Student: How does this starting nanobody sit on its target, a DUF1330 domain-containing protein from Gammaproteobacteria?

Target: MAVIMVSTLKVKDWDLLAEYRKGAGPIVRGHGGELLGRSNAPECLHGTPADSVVLFRFPSREAVDVWLNDPEYAKLKPLRDRAADITLLVIDAPAP

Starting nanobody: QVQLVESGGALVQPGGSLRLSCAASGFTSSIAIVRWYRQAPGKEREWVAGIFSRDGFTSYEDSVKGRFTISRDDARNTVYLQMNSLKPEDTAVYYCAALARVRGSPTAYYNYWGQGTQVTVSS

Predicted complex (target, then binder):
């Protein structure tokens, strides 16, 4: 069952975030992640704003766990954490 | 012992086709994903394609989408990369990698790498 991973970011350094994304993109795609949308200026209609929001579709909940535990991705976590405070959320995706 | 053995690399002309094989043996824990990477001289290794073991879901780098197809044969423990419409820029050493759970760990994974196979696309 496919899932959507929602990432909300409080960005500390946009240049580091860009460098992180350059390395992370191929890894996420290699785990079946498909970018559904990204905004570096999301419009906040109510509540607490985020600096950036990213949505990925993954083929399964397991694929998200495998990605998060991939040693190649682990190499990028220090850069990610210097770049932003990140919240990762997963929801079920609708059937295609 | 855990082994990944690539084969099928060759010299081919532009527009040609080639099929690479990655034979896996000796794994005592589950493989989550098999991926193909390539490395051209003077460049960093880049991801090309991947296939999930559980459900067969496949994914591709944009530059190879529509030209390359990853597949597997569970009976032979082998993953294939069919490469069609080859271009000189596809010239590289192609590596197979398997991401497998570390034995004795519920959450840790290790990337096992093959030795690579040379693909050369030239007139």
């Amino acid at each position: 069952m496919a899932v959507i991973m929602v990432s909300t970011l409080k960005v500390k350094d946009w240049d580091l975030l860009a460098e992180y994304r350059k390395g992370a993109g191929p890894i996420v795609r290699g785990h079946g992640g498909e970018l559904l949308g990204r905004s570096n200026a999301p419009e906040c209609l109510h509540g607490t704003p985020a600096d950036s929001v990213v949505l990925f579709r993954f083929p399964s909940r397991e694929a998200v766990d495998v990605w998060l535990n991939d040693p190649e991705y682990a190499k990028l976590k220090p850069l990610r954490d210097r770049a932003a405070d990140i919240t990762l959320l997963v929801i079920d995706a609708p059937a295609p | 012992q855990v082994q990944l053995v690539e084969s099928g690399g060759a010299l081919v002309q532009p527009g040609g086709s080639l099929r690479l094989s990655c034979a896996a043996s000796g794994f005592t824990s589950s493989i989550a994903i098999v991926r193909w990477y390539r490395q051209a001289p003077g460049k960093e290794r880049e991801w090309v394609a991947g296939i999930f073991s559980r459900d067969g879901f496949t994914s591709y780098e944009d530059s190879v989408k529509g030209r390359f197809t990853i597949s597997r044969d569970d009976a032979r423990n082998t993953v294939y990369l069919q490469m069609n419409s080859l271009k000189p820029e596809d010239t590289a050493v192609y590596y197979c990698a398997a991401l497998a759970r570390v034995r004795g760990s519920p959450t840790a994974y290790y990337n096992y790498w093959g030795q690579g196979t040379q693909v050369t696309v030239s007139s």

Tutor: It covers a mostly helical patch. Numbering each chain sequentially, the binder's Ile33 and Phe52 meet target His31, while its framework Trp47 lies against Arg29 and Gly30. Binder Arg35, Arg54 and Glu61 form salt bridges with target Asp70, Glu62 and Arg29, respectively, and CDR3 covers the stretch from Val66 to Pro71. All structures and binding outcomes here are computed, not measured.

Student: In CDR1, Ile33 rests against target His31. What does I33S do?

Tutor: The model finds this mutant far less likely to bind and cannot place it reliably. Small, polar serine probably leaves the histidine ring without its nonpolar cover.

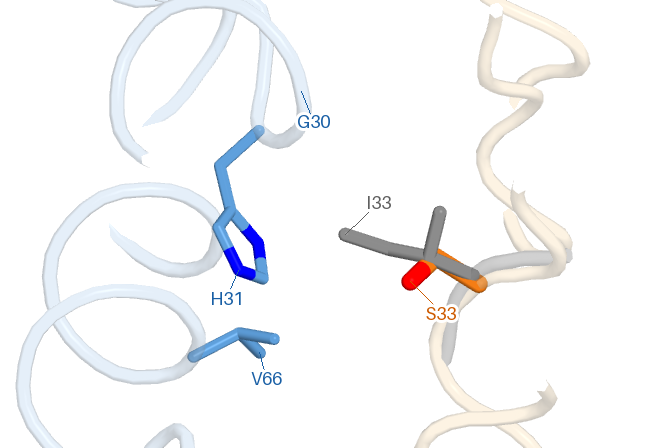
I33S near target Gly30, His31 and Val66, with the old side chain gray, the new one orange and target residues blue. Dashes in these pictures mark polar contacts in a single prediction; only those that persist from model to model count as bonds in the text.

Student: And I33L, at that same His31 contact?

Tutor: Binding is predicted to be more likely, so this becomes the running best. Leucine also meets His31; the contacts don't explain the gain, though its different branching may fit better.

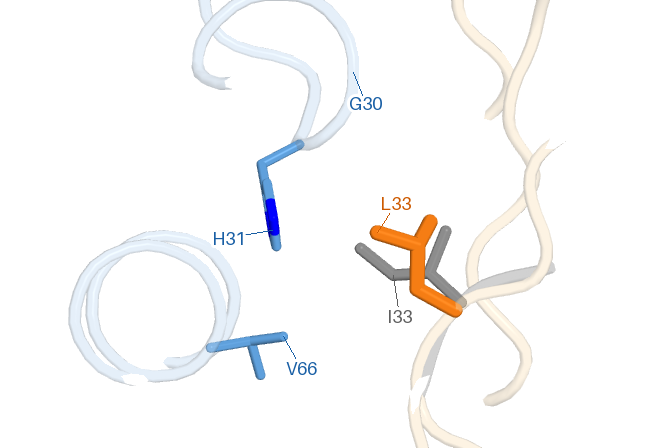
I33L near target Gly30, His31 and Val66.

Student: What about R35Y with F52E? Arg35 pairs with target Asp70, and Phe52 in CDR2 touches His31 and Ala63.

Tutor: Together they make modelled binding far less likely, with no dependable placement. Losing the salt bridge or putting a charge into a nonpolar contact could each be responsible.

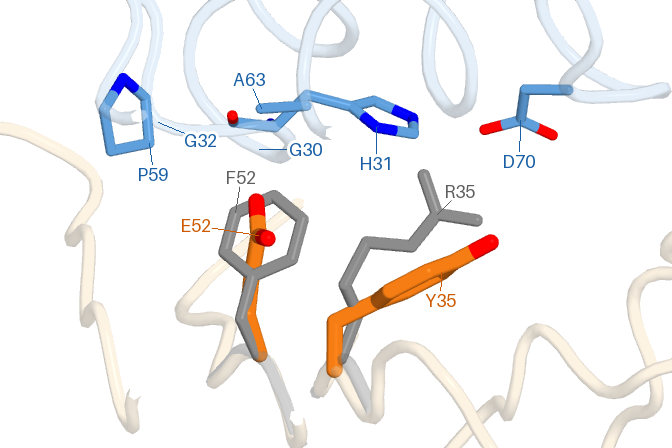
R35Y and F52E, laid onto the earlier design's pose, with target Gly30, His31, Gly32, Pro59, Ala63 and Asp70.

Student: Leu33 contacts target His31, while Asn111 in CDR3 grazes Asp70, Pro71 and Glu72. How does L33T with N111L fare?

Tutor: It is much less likely to bind, by the model, and its position is uncertain. Threonine may share serine's shortcoming at 33, but this mutant cannot separate the two swaps.

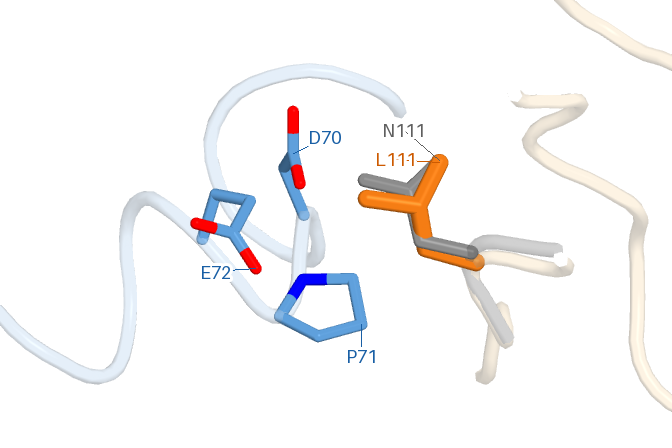
N111L beside target Asp70, Pro71 and Glu72.

Student: Tyr109 in CDR3 lies against target Val66 and Asn69. What happens with Y109W?

Tutor: The predicted chance of binding hardly moves, so tyrosine stays. Tryptophan keeps the Asn69 contact without Val66, suggesting that another aromatic ring can serve here.

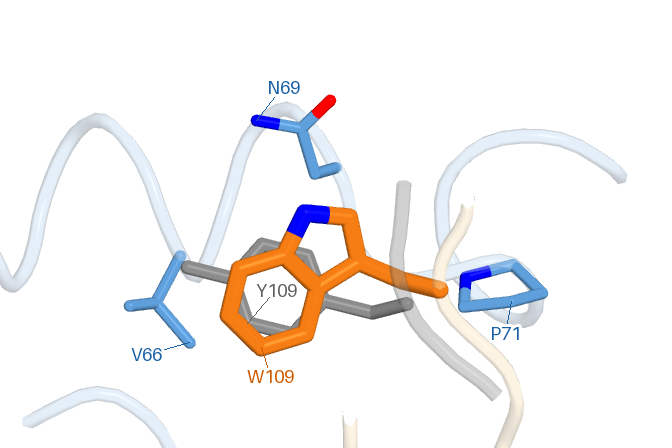
Y109W with target Val66, Asn69 and Pro71.

Student: Does F52T change things, replacing the ring against target His31 and Ala63?

Tutor: The model rates it about as likely to bind, and Phe52 remains. Threonine keeps only His31, but binder Leu33 gains target Gly30 and Trp47 gains Pro26, which may compensate.

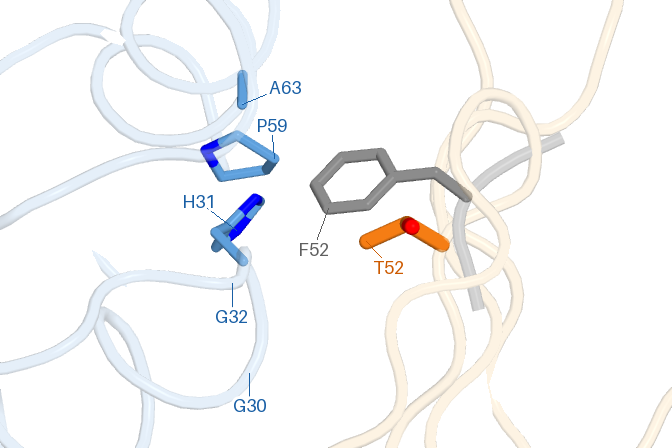
F52T among target Gly30, His31, Gly32, Pro59 and Ala63.

Student: What of N111V alone, where asparagine skims target Asp70, Pro71 and Glu72?

Tutor: That mutant is less likely to bind in the prediction and is dropped. Valine settles against Pro71, but binder Ser59 loses its hydrogen bond to the backbone of target Arg29. Perhaps the new contact shifts how the nanobody sits.

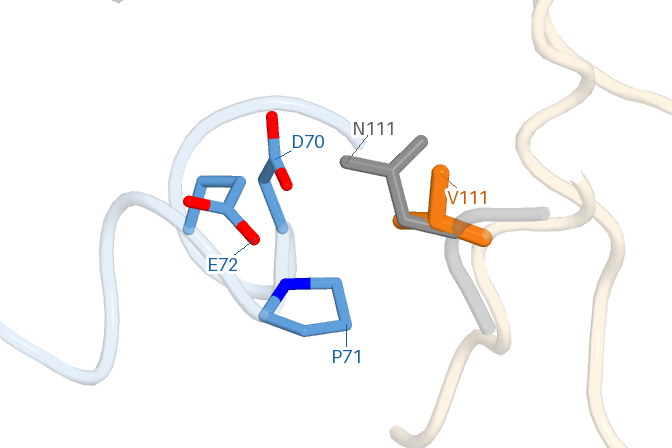
N111V beside target Asp70, Pro71 and Glu72.

Student: And Y109K, at the tyrosine touching target Val66 and Asn69?

Tutor: Predicted binding becomes far less likely, and no convincing complex emerges. Since tryptophan is tolerated, this spot probably needs a broad surface that flexible, charged lysine cannot supply.

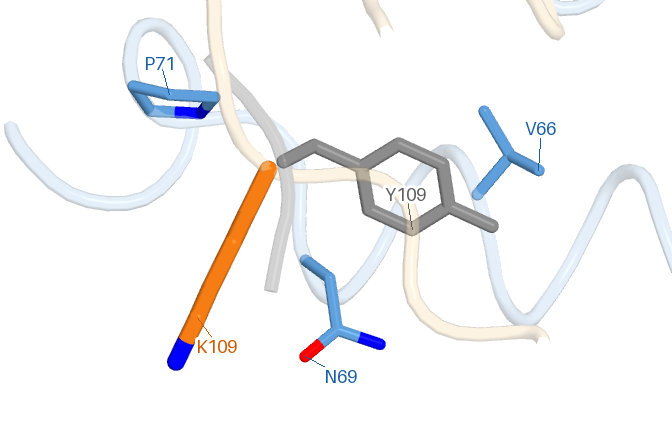
Y109K with target Val66, Asn69 and Pro71.

Student: Ser53 in CDR2 has no steady target contact, and Leu99 in CDR3 now touches target Val66 and Asp70. What do S53T and L99M do together?

Tutor: By the model, they make binding more likely, and both join Leu33 in the running best. Met99 keeps those contacts and adds His31, while Thr53 still has no stable partner. Target Val66 gains binder Phe52 and loses Tyr109. Methionine's longer reach is a plausible reason, but neither swap is tested alone.

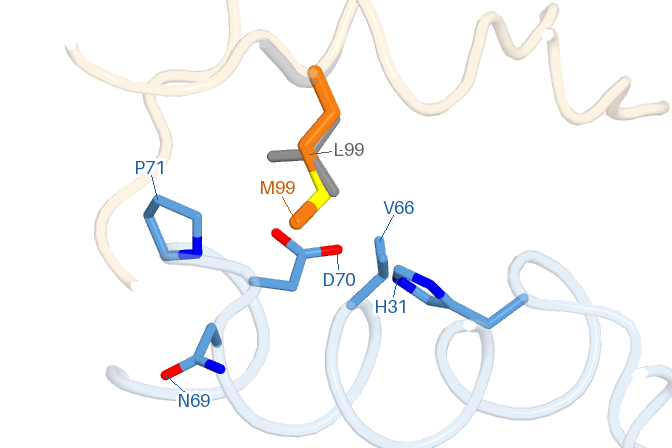
L99M among target His31, Val66, Asn69, Asp70 and Pro71.

Student: Tyr110 in CDR3 only brushes target Pro71. How about Y110E?

Tutor: There is no real change in predicted binding, so the swap is not kept. Glutamate is just as peripheral, which probably explains the tolerance, although binder Tyr109 regains target Val66.

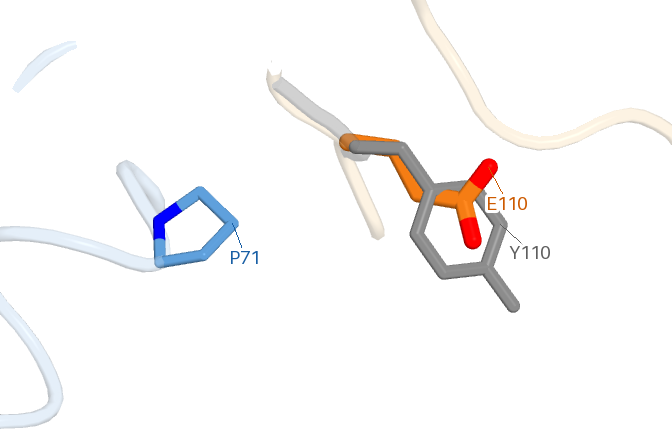
Y110E near target Pro71.

Student: What about L33P with S59D? Leu33 meets target His31, and Ser59 in CDR2 now just grazes Arg29, Gly30 and Gly32.

Tutor: This pair is far less likely to bind, according to the model, which finds no trustworthy arrangement. Proline might distort CDR1, or aspartate might sit badly near backbone oxygens; either could be the cause.

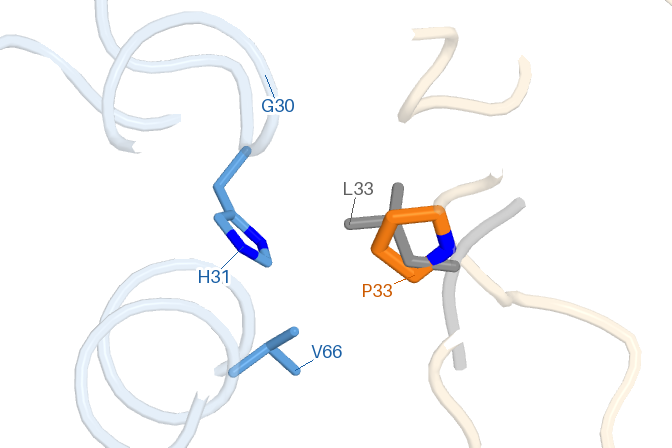
L33P near target Gly30, His31 and Val66.

Student: Arg35 in CDR1 leans on target Gly30 and bridges to Asp70. What does R35N do?

Tutor: The computed likelihood of binding falls sharply, leaving no reliable contacts to read. This single swap shows that Arg35 matters, presumably because short, neutral asparagine cannot replace its reach and charge.

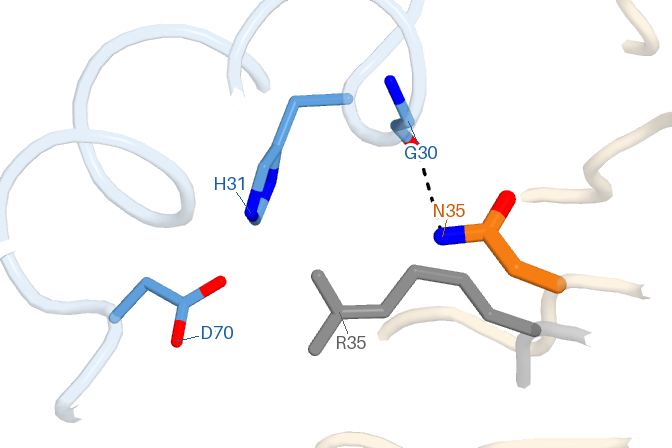
R35N with target Gly30, His31 and Asp70.

Student: Phe52 now touches target His31, Ala63 and Val66. And F52L?

Tutor: Binding is predicted to be about equally likely, so phenylalanine stays. Like threonine, leucine keeps only His31, while binder Leu33 picks up target Gly30 and Trp47 picks up Pro26. The interface seems able to adjust around a smaller, uncharged residue.

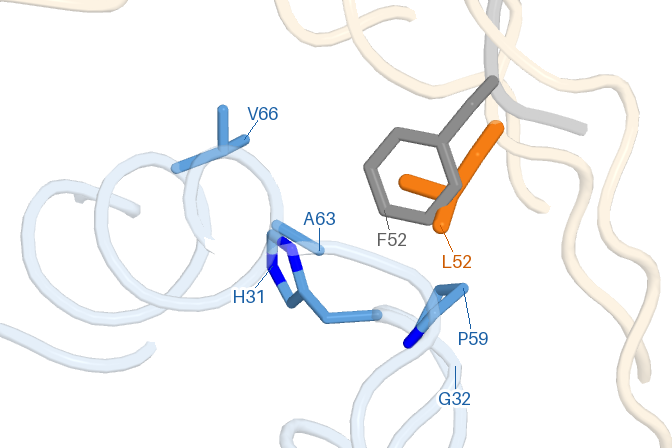
F52L among target His31, Gly32, Pro59, Ala63 and Val66.

Student: Thr107 in CDR3 makes glancing contact with target Asn69. What comes of T107R?

Tutor: The modelled odds of binding hold steady, and the running best stands. Arginine also only skims Asn69, so its length and charge apparently find little to engage.

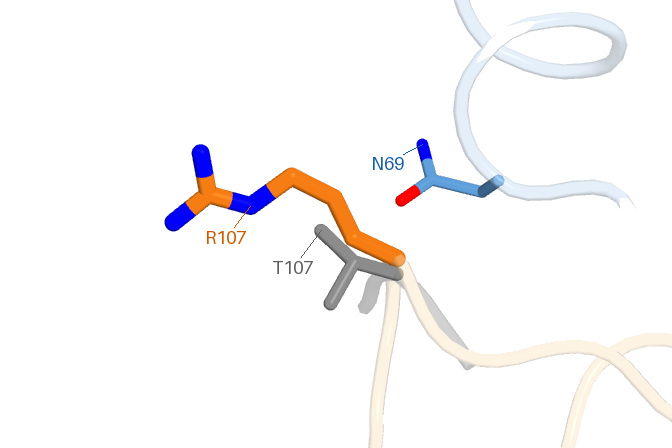
T107R near target Asn69.

Student: And S59F, where serine lightly touches target Arg29, Gly30 and Gly32?

Tutor: This mutant is more likely to bind, by the model, and becomes the running best. Phe59 lies across Gly30, His31 and Gly32, where the glycines probably leave room for a flat ring. Binder Arg35 and Trp47 gain hydrogen bonds to the backbone of target Gly30 and Pro26, respectively. Binder Phe52 trades target Val66 for Pro59, and Asn111 loses a hydrogen bond to target Asp70.

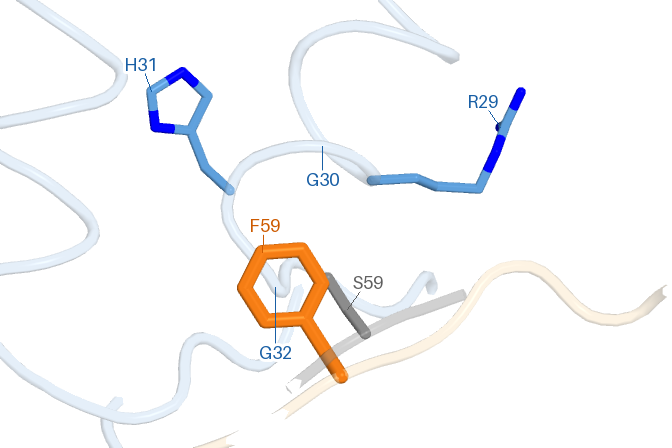
S59F with target Arg29, Gly30, His31 and Gly32.

Student: With Phe52 against target His31, Pro59 and Ala63, what does F52D do?

Tutor: It leaves the nanobody much less likely to bind in the model, with no settled placement. Threonine and leucine are tolerated on earlier designs, so the likely problem is burying a negative charge, rather than losing the ring.

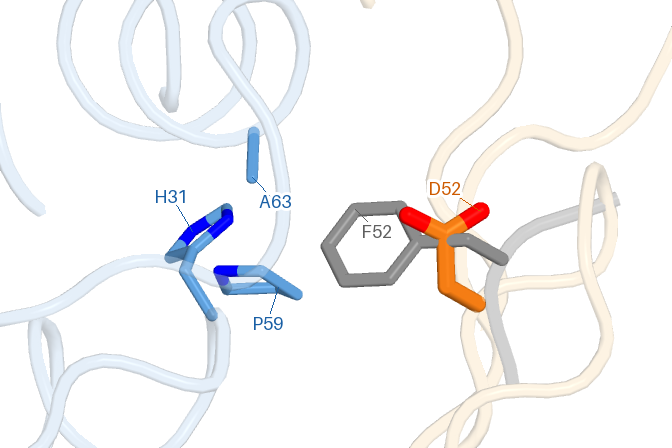
F52D among target His31, Pro59 and Ala63.

Student: Phe57 in CDR2 rests on target Pro59. What about F57Y?

Tutor: Predicted binding is essentially unchanged, and Phe57 stays. Tyrosine keeps the ring against the proline, and its hydroxyl seems to add nothing.

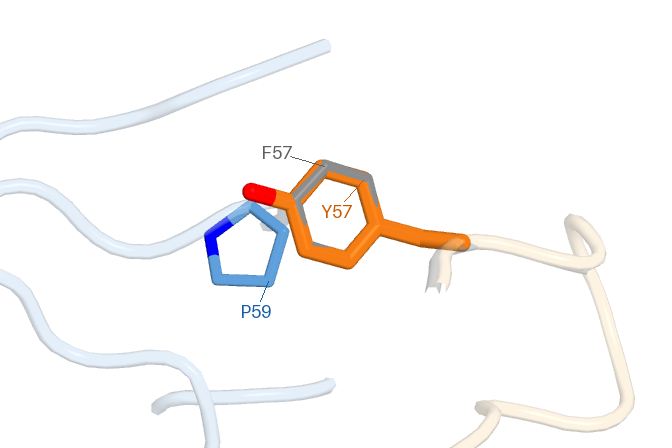
F57Y beside target Pro59.

Student: Which design comes out best overall?

Tutor: The one carrying I33L, S53T, L99M and S59F. The model places it confidently and finds it far more likely to bind than the starting nanobody.

Final design: QVQLVESGGALVQPGGSLRLSCAASGFTSSIALVRWYRQAPGKEREWVAGIFTRDGFTFYEDSVKGRFTISRDDARNTVYLQMNSLKPEDTAVYYCAAMARVRGSPTAYYNYWGQGTQVTVSS

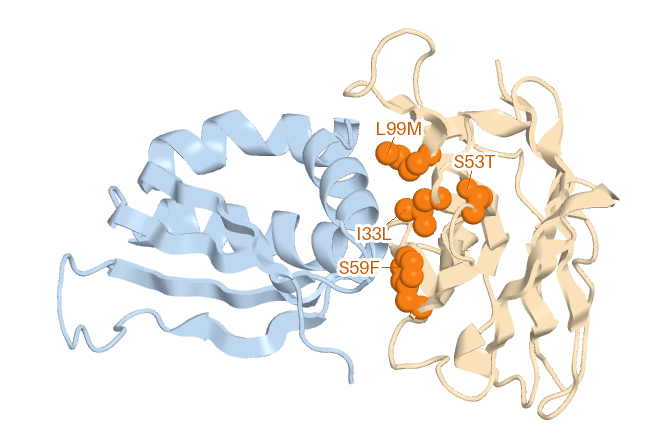
The final complex, with the target pale blue, the binder pale orange and side chains that differ from the start as orange spheres.

Student: So what does this target want from a binder?

Tutor: The predictions favor nonpolar cover around target His31, supplied by leucine at binder position 33, an uncharged residue at 52, phenylalanine at 59 and methionine at 99, the last tested only alongside Thr53. They also favor Arg35 reaching target Asp70, and aromatic rings at 109 and 57 against target Asn69 and Pro59. Binder Trp47 and Arg54 contribute contacts but are untested, while positions 107 and 110 accept the charged residues tried.

The swaps to avoid, by the model, are serine at 33, asparagine at 35, aspartate at 52, lysine at 109 and, less severely, valine at 111.